# Antibody Fv substitutions at a loop-rich site on desulfoferrodoxin

A lysine on a loop just past two adjacent cysteines is the most distinctive residue of this site on desulfoferrodoxin from *Syntrophotalea carbinolica*. However plausible they look, the structures and binding effects here are computed, not measured.

Target: MAEKLEVYKCELCGNIVEVLHGGAGELVCCGKPMNLLNENTVDAAKEKHVPVIEKTNDGIIVKVGSVAHPMEEKHFIQWIELIANGKAYRQHLSPGDKPEACFPLITGPLKVREYCNLHGLWSSEG

Starting Fv: VH: EVQLVQSGAEVKKPGESLKISCKGSGYTSTDDVIAWVRQMPGKGLEWMGMILVDRSIARYSPSFQGQVTISADKSITTAYLQWSSLKASDTAMYYCARYAATSDKFEIYWGQGTLVTVSS VL: DIVMTQTPLSSPVTLGQPASISCRSSQSVVSPSGSNWLSWLQQRPGQPPRLLIYKASNRFSGVPDRFSGSGAGTDFTLKISRVEAEDVGVYYCMQTVPILGTFGGGTKVEIK

Numbering runs sequentially along each chain, not by an antibody scheme. The baseline is the best design so far, initially the starting Fv, which has no reliable pose.

## Step 1: heavy-chain A100T + light-chain P98N

In this model, A100T + P98N appears to leave the Fv worse at binding. Neither version docks convincingly, so contacts cannot explain why. The baseline stays.

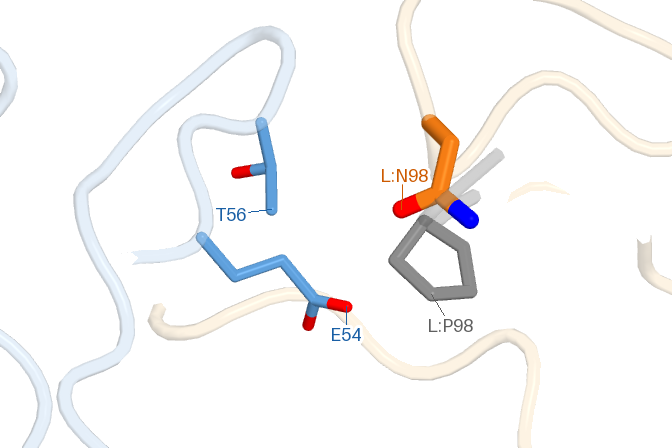
Light-chain P98N near target E54 and T56, old binder overlaid on the new pose, with the old side chain gray, the new orange and the target blue. Throughout, dashed lines are the polar contacts of just the one model drawn; only those that persist from model to model count as bonds in the text.

## Step 2: heavy-chain I57V + light-chain I99V

With I57V + I99V in place, the Fv is predicted to underperform the baseline. Both side chains lose a carbon, but without a dependable pose the cost cannot be located. Both are dropped.

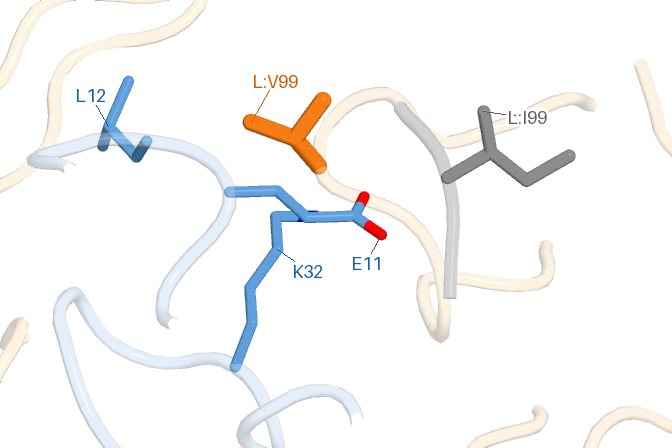
Light-chain I99V, overlaid on the new pose, near target E11, L12 and K32.

## Step 3: heavy-chain Y99P + S103A + light-chain P98E

Modeled next is Y99P + S103A + P98E, which appears to enhance binding. A credible pose emerges: heavy-chain P99 grazes target G31, heavy-chain A103 rests on target G25, and light-chain E98 makes a backbone hydrogen bond to target K32. No substitution can be credited alone, and all three carry forward.

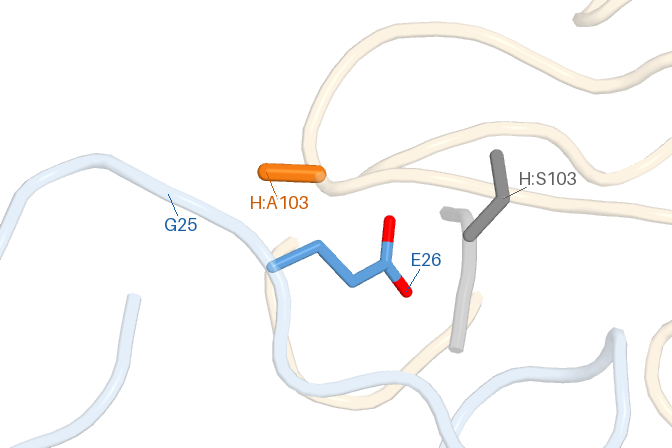
Heavy-chain S103A, overlaid on the new pose, near target G25 and E26.

## Step 4: heavy-chain P99Y + light-chain I99L

In this model, P99Y + I99L appears to weaken binding. The tyrosine reaches target K32 and the leucine adds target L12, but heavy-chain L52 and A101 lose their packing on target C13 and V28. Those losses may outweigh the gains. The baseline stays.

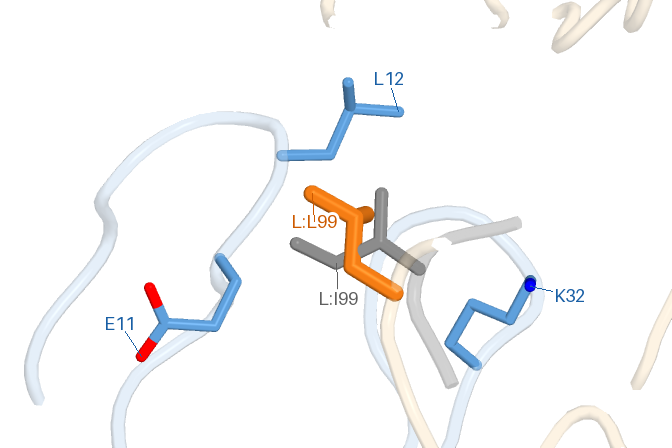
Light-chain I99L with target E11, L12 and K32.

## Step 5: heavy-chain L52M + F106S + light-chain S31K

With L52M + F106S + S31K in place, predicted binding falls far below the baseline, and the pose becomes unreliable. Heavy-chain L52 had covered target C13 and C30, while light-chain S31 hydrogen-bonded to target E26. Lysine may be too long for that spot despite its complementary charge, though any of the three could be responsible. None is kept.

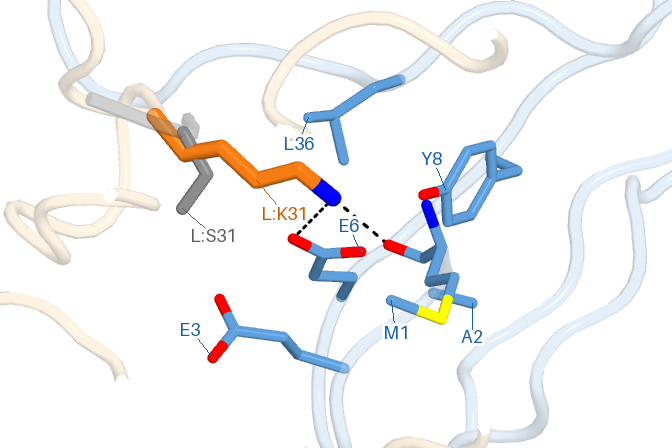
Light-chain S31K, overlaid on the new pose, near target E3, E6 and Y8.

## Step 6: heavy-chain V53P + A100S

Modeled here is V53P + A100S, which appears to leave binding about the same. Heavy-chain position 53 has no steady contact either way, and the new serine only brushes target G31, which may explain the tolerance. The baseline stays.

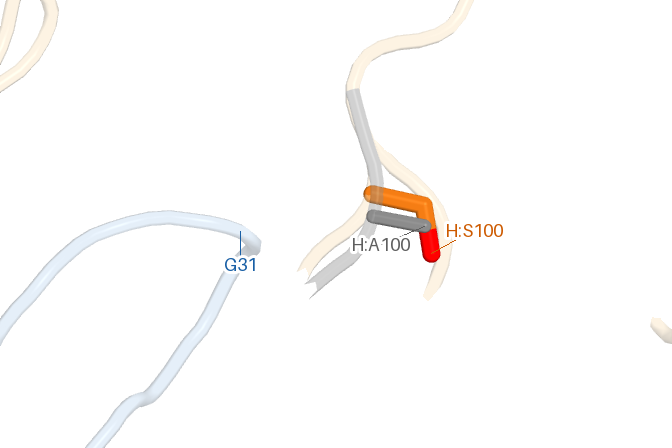
Heavy-chain A100S with target G31.

## Step 7: heavy-chain R55V + A101H

In this model, R55V + A101H appears to leave the Fv far worse at binding, with no trustworthy pose. The arginine had only skimmed target C13 and N15, whereas the alanine sat against target V28 and G31. Crowding by histidine is a plausible but unisolated cause. Both are dropped.

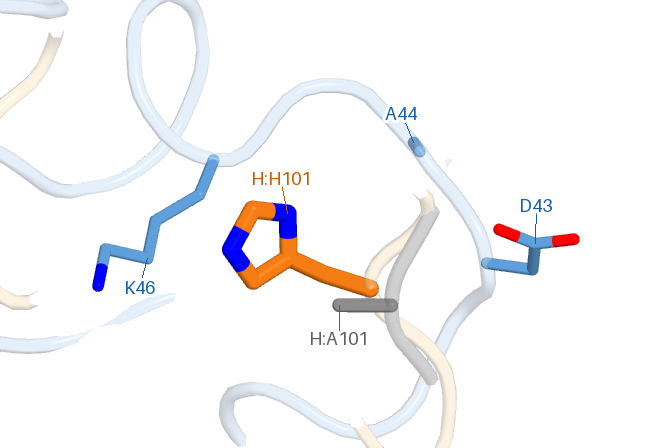
Heavy-chain A101H, overlaid on the new pose, near target D43, A44 and K46.

## Step 8: heavy-chain V33Y + light-chain S31K

With V33Y + S31K in place, the Fv is predicted to trail the baseline badly, and docking again becomes uncertain. The valine had fitted against target L12 and C30, where tyrosine may be too bulky. S31K also features in step 5's large loss, but is not tested alone. Neither is kept.

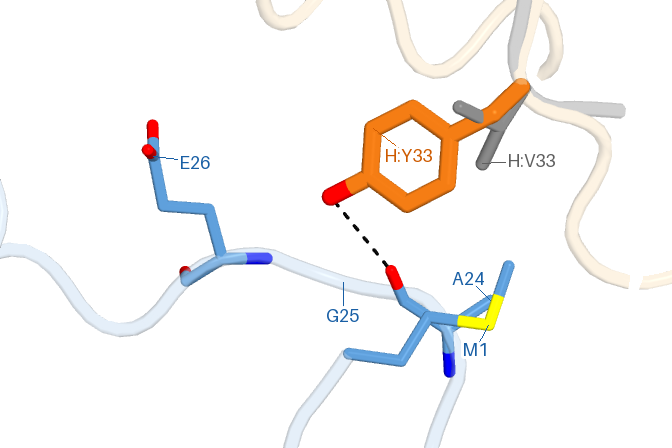
Heavy-chain V33Y, overlaid on the new pose, near target A24, G25 and E26.

## Step 9: heavy-chain A103S + light-chain E98K

The modeled pair A103S + E98K appears to enhance binding. The serine extends its packing from target G25 to E26, and the lysine retains the backbone hydrogen bond to target K32. The charge reversal may suit the nearby acidic target E11, although no salt bridge appears. Both join the baseline.

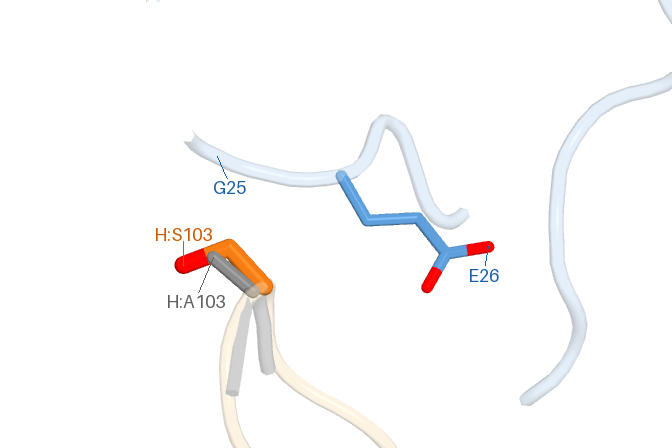
Heavy-chain A103S with target G25 and E26.

## Step 10: light-chain T96N + I99W

In this model, T96N + I99W appears to leave binding no better or worse. The asparagine hydrogen-bonds to the target G31 backbone, and the tryptophan gains a backbone bond to target E11 and packing on L12. Heavy-chain V33 and L52 lose that same leucine, suggesting an even trade. The baseline stays.

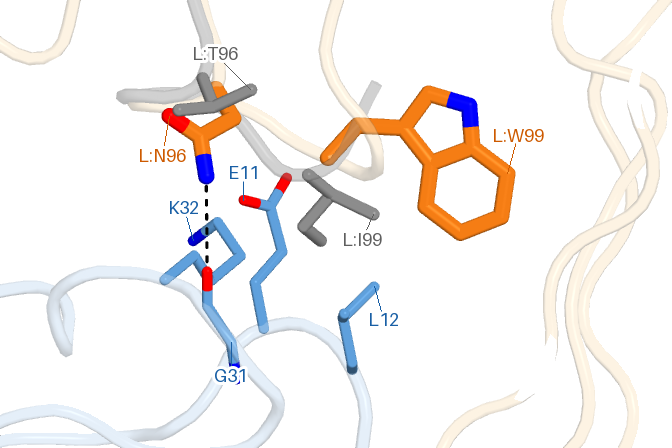
Light-chain T96N + I99W with target E11, L12, G31 and K32.

## Step 11: heavy-chain I57V + S103A

With I57V + S103A in place, the Fv is predicted to underperform the baseline. Valine grazes target L12 just as isoleucine does, but alanine gives up target E26, and heavy-chain R59 loses its bond to the target E11 backbone. This fits a preference for serine, though I57V may contribute. Both are dropped.

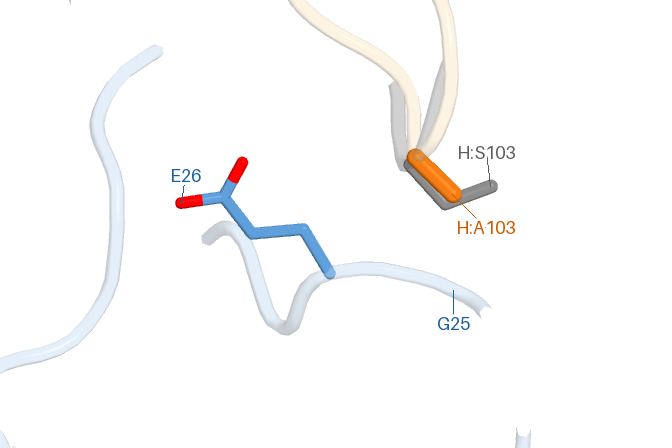
Heavy-chain S103A with target G25 and E26.

## Step 12: light-chain S33A + G101D

Modeled next is S33A + G101D, which appears to enhance binding. Where glycine hardly reached target K32, aspartate forms a salt bridge, and light-chain T96 adds a backbone hydrogen bond to the same lysine. The alanine still lies against target E26 but loses the hydrogen bond to it and the contact with target M1. The salt bridge is thus the likelier benefit. Both carry forward.

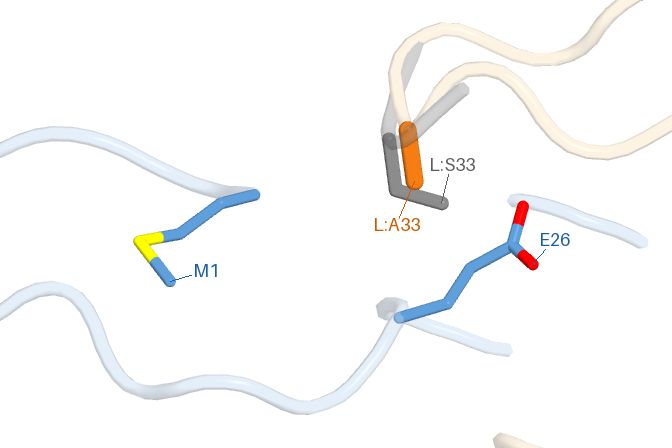
Light-chain S33A with target M1 and E26.

## Step 13: light-chain K98N + I99H

In this model, K98N + I99H appears to make little difference to binding. Asparagine preserves the backbone bond to target K32, while histidine exchanges packing on target E11 and L12 for a hydrogen bond to E11, perhaps of similar worth. The baseline stays.

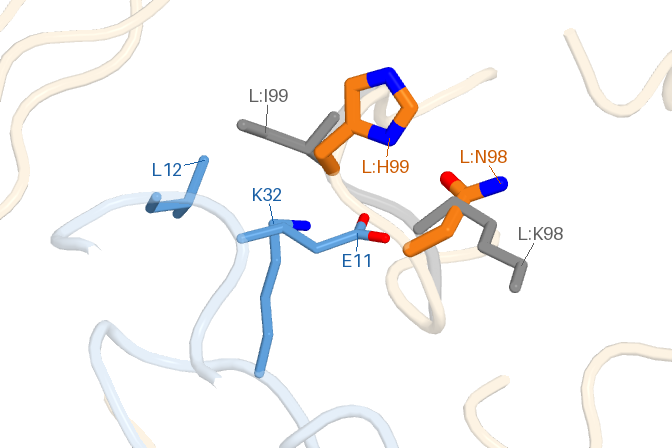
Light-chain K98N + I99H with target E11, L12 and K32.

## Step 14: heavy-chain P99Y + light-chain I99L

With P99Y + I99L in place, the Fv is predicted to outbind the baseline. The tyrosine only grazes target G31. The leucine shifts its packing from target E11 and L12 to E11 and K32, adding a backbone bond to E11. Heavy-chain V33 and I57 pick up target L12 and C13.

Both substitutions are kept. The same pair loses in step 4, so its effect depends on the intervening substitutions, perhaps through how target K32 is held.

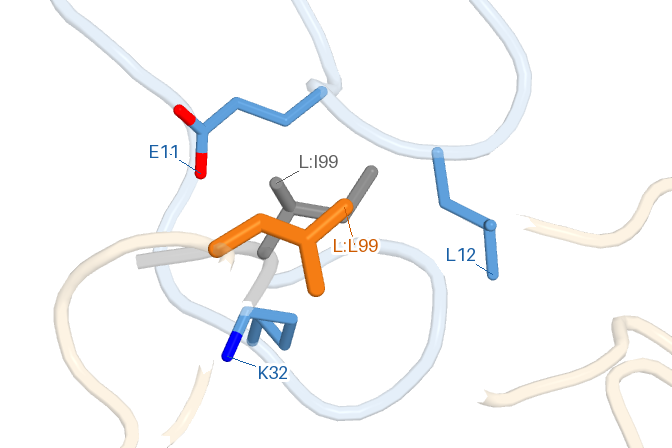
Light-chain I99L with target E11, L12 and K32.

## Step 15: heavy-chain L52I + light-chain V97L

The modeled pair L52I + V97L appears to impair binding. The isoleucine still covers target L12 and C30, and light-chain position 97 remains marginal. The cost seems indirect: heavy-chain V33 and S103 lose target L12 and E26, and light-chain W37 loses target K32. Neither is kept.

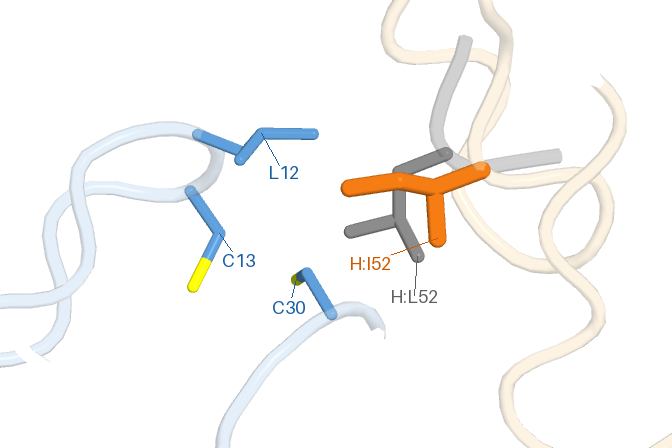
Heavy-chain L52I with target L12, C13 and C30.

## Step 16: light-chain A33S + K98E + L99I

In this model, A33S + K98E + L99I appears to leave the Fv worse at binding. Serine regains its hydrogen bond to target E26 and glutamate makes a backbone bond to target K32, but isoleucine lacks leucine's backbone bond to target E11. The glutamate may also repel E11, which the lysine had lightly touched. The baseline stays.

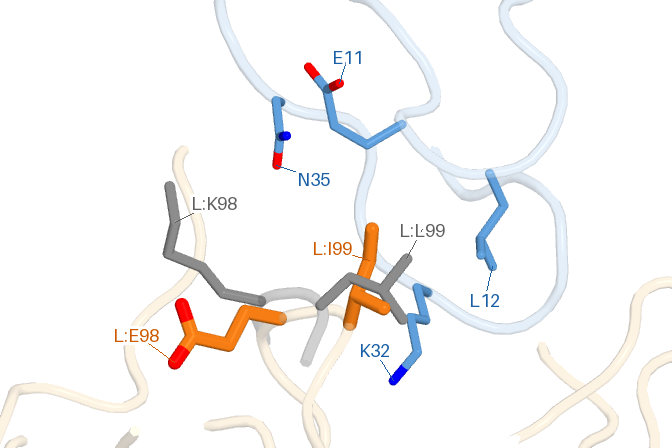
Light-chain K98E + L99I with target E11, L12, K32 and N35.

## Step 17: light-chain A33S + L99I

With A33S + L99I in place, the Fv is predicted to roughly match the baseline, which stays. Serine's hydrogen bonds to target M1 and E26 may offset the bonds lost at target E11. Only K98E separates this design from step 16, implicating that glutamate in the earlier loss.

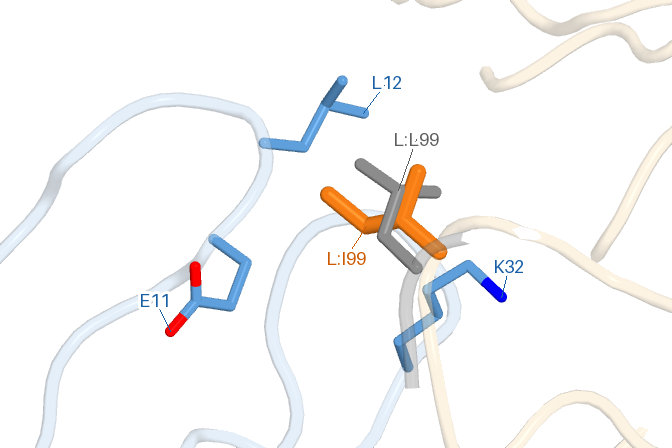
Light-chain L99I with target E11, L12 and K32.

## Step 18: heavy-chain Y99Q + light-chain S31A

Modeled here is Y99Q + S31A, which appears to leave binding essentially unaffected. The tyrosine has little contact to lose. Light-chain positions 31 and 37 stop hydrogen-bonding to target E26, but light-chain A33 and S35 gain backbone bonds to it, possibly compensating. The baseline stays.

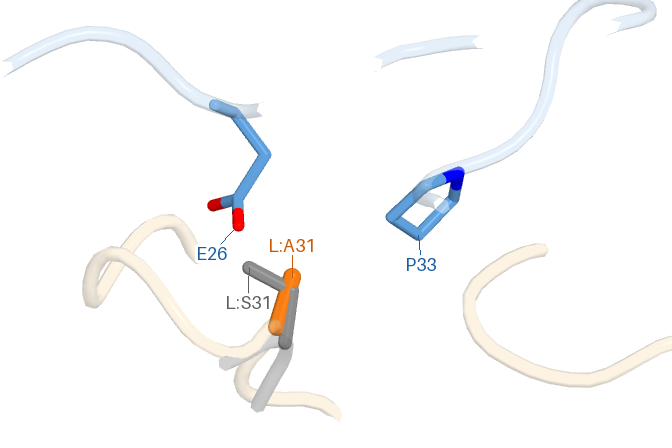
Light-chain S31A with target E26 and P33.

## Step 19: light-chain G34T + L99E

In this model, G34T + L99E appears to weaken binding. Threonine merely brushes target M1. Glutamate rests on target L12 and gives up leucine's contacts with target E11 and K32, perhaps because E11 repels it. Both are dropped.

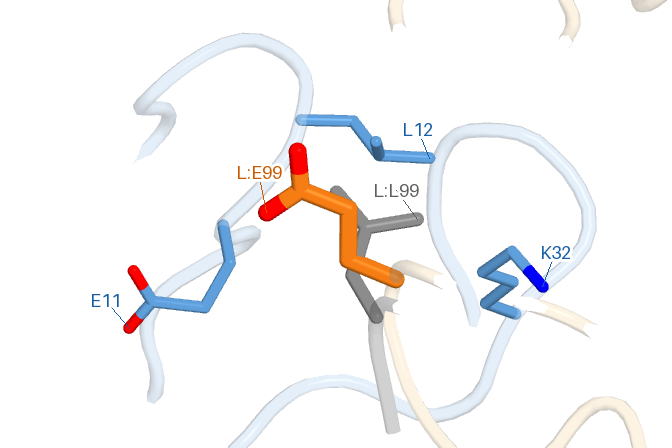
Light-chain L99E with target E11, L12 and K32.

## What the target wants from a binder

The best design comes from step 14, with a confidently modeled interface and far better predicted binding than the start. Its net change is light-chain S33A + P98K + I99L + G101D; the heavy chain ends as it began.

Final Fv: VH: EVQLVQSGAEVKKPGESLKISCKGSGYTSTDDVIAWVRQMPGKGLEWMGMILVDRSIARYSPSFQGQVTISADKSITTAYLQWSSLKASDTAMYYCARYAATSDKFEIYWGQGTLVTVSS VL: DIVMTQTPLSSPVTLGQPASISCRSSQSVVSPAGSNWLSWLQQRPGQPPRLLIYKASNRFSGVPDRFSGSGAGTDFTLKISRVEAEDVGVYYCMQTVKLLDTFGGGTKVEIK

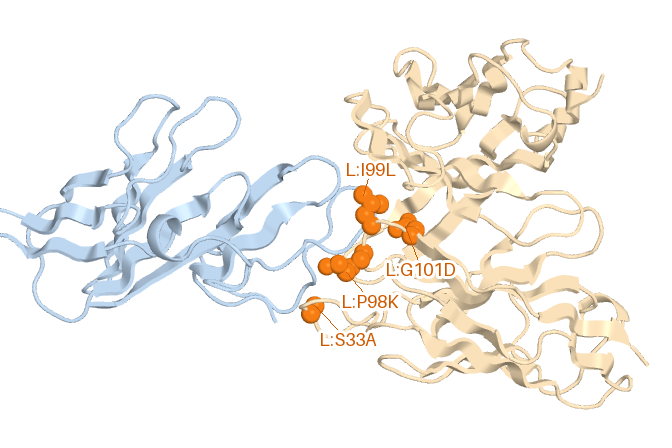
The final complex, with the target pale blue, the binder pale orange and side chains that differ from the start as orange spheres.

The predictions favor surrounding two charged target residues. Target K32 takes a salt bridge from light-chain D101, a backbone bond from light-chain T96 and packing from light-chain W37 and L99. Target E26 takes a salt bridge from light-chain K55 and hydrogen bonds from light-chain S31, S35 and W37, a network that appears to tolerate some rearrangement.

The target patch of L12, C13 and C30 is covered by nonpolar heavy-chain V33, M50, L52 and I57, while heavy-chain R59 hydrogen-bonds to the adjoining target backbone. Small side chains, heavy-chain A101 and S103, suit the approach to target G31 and G25.

In the final background, the predictions disfavor glutamate at light-chain 98, and probably at 99, both near target E11. They also caution against bulk at heavy-chain 33 and 101 and light-chain 31, although that evidence comes only from combined substitutions.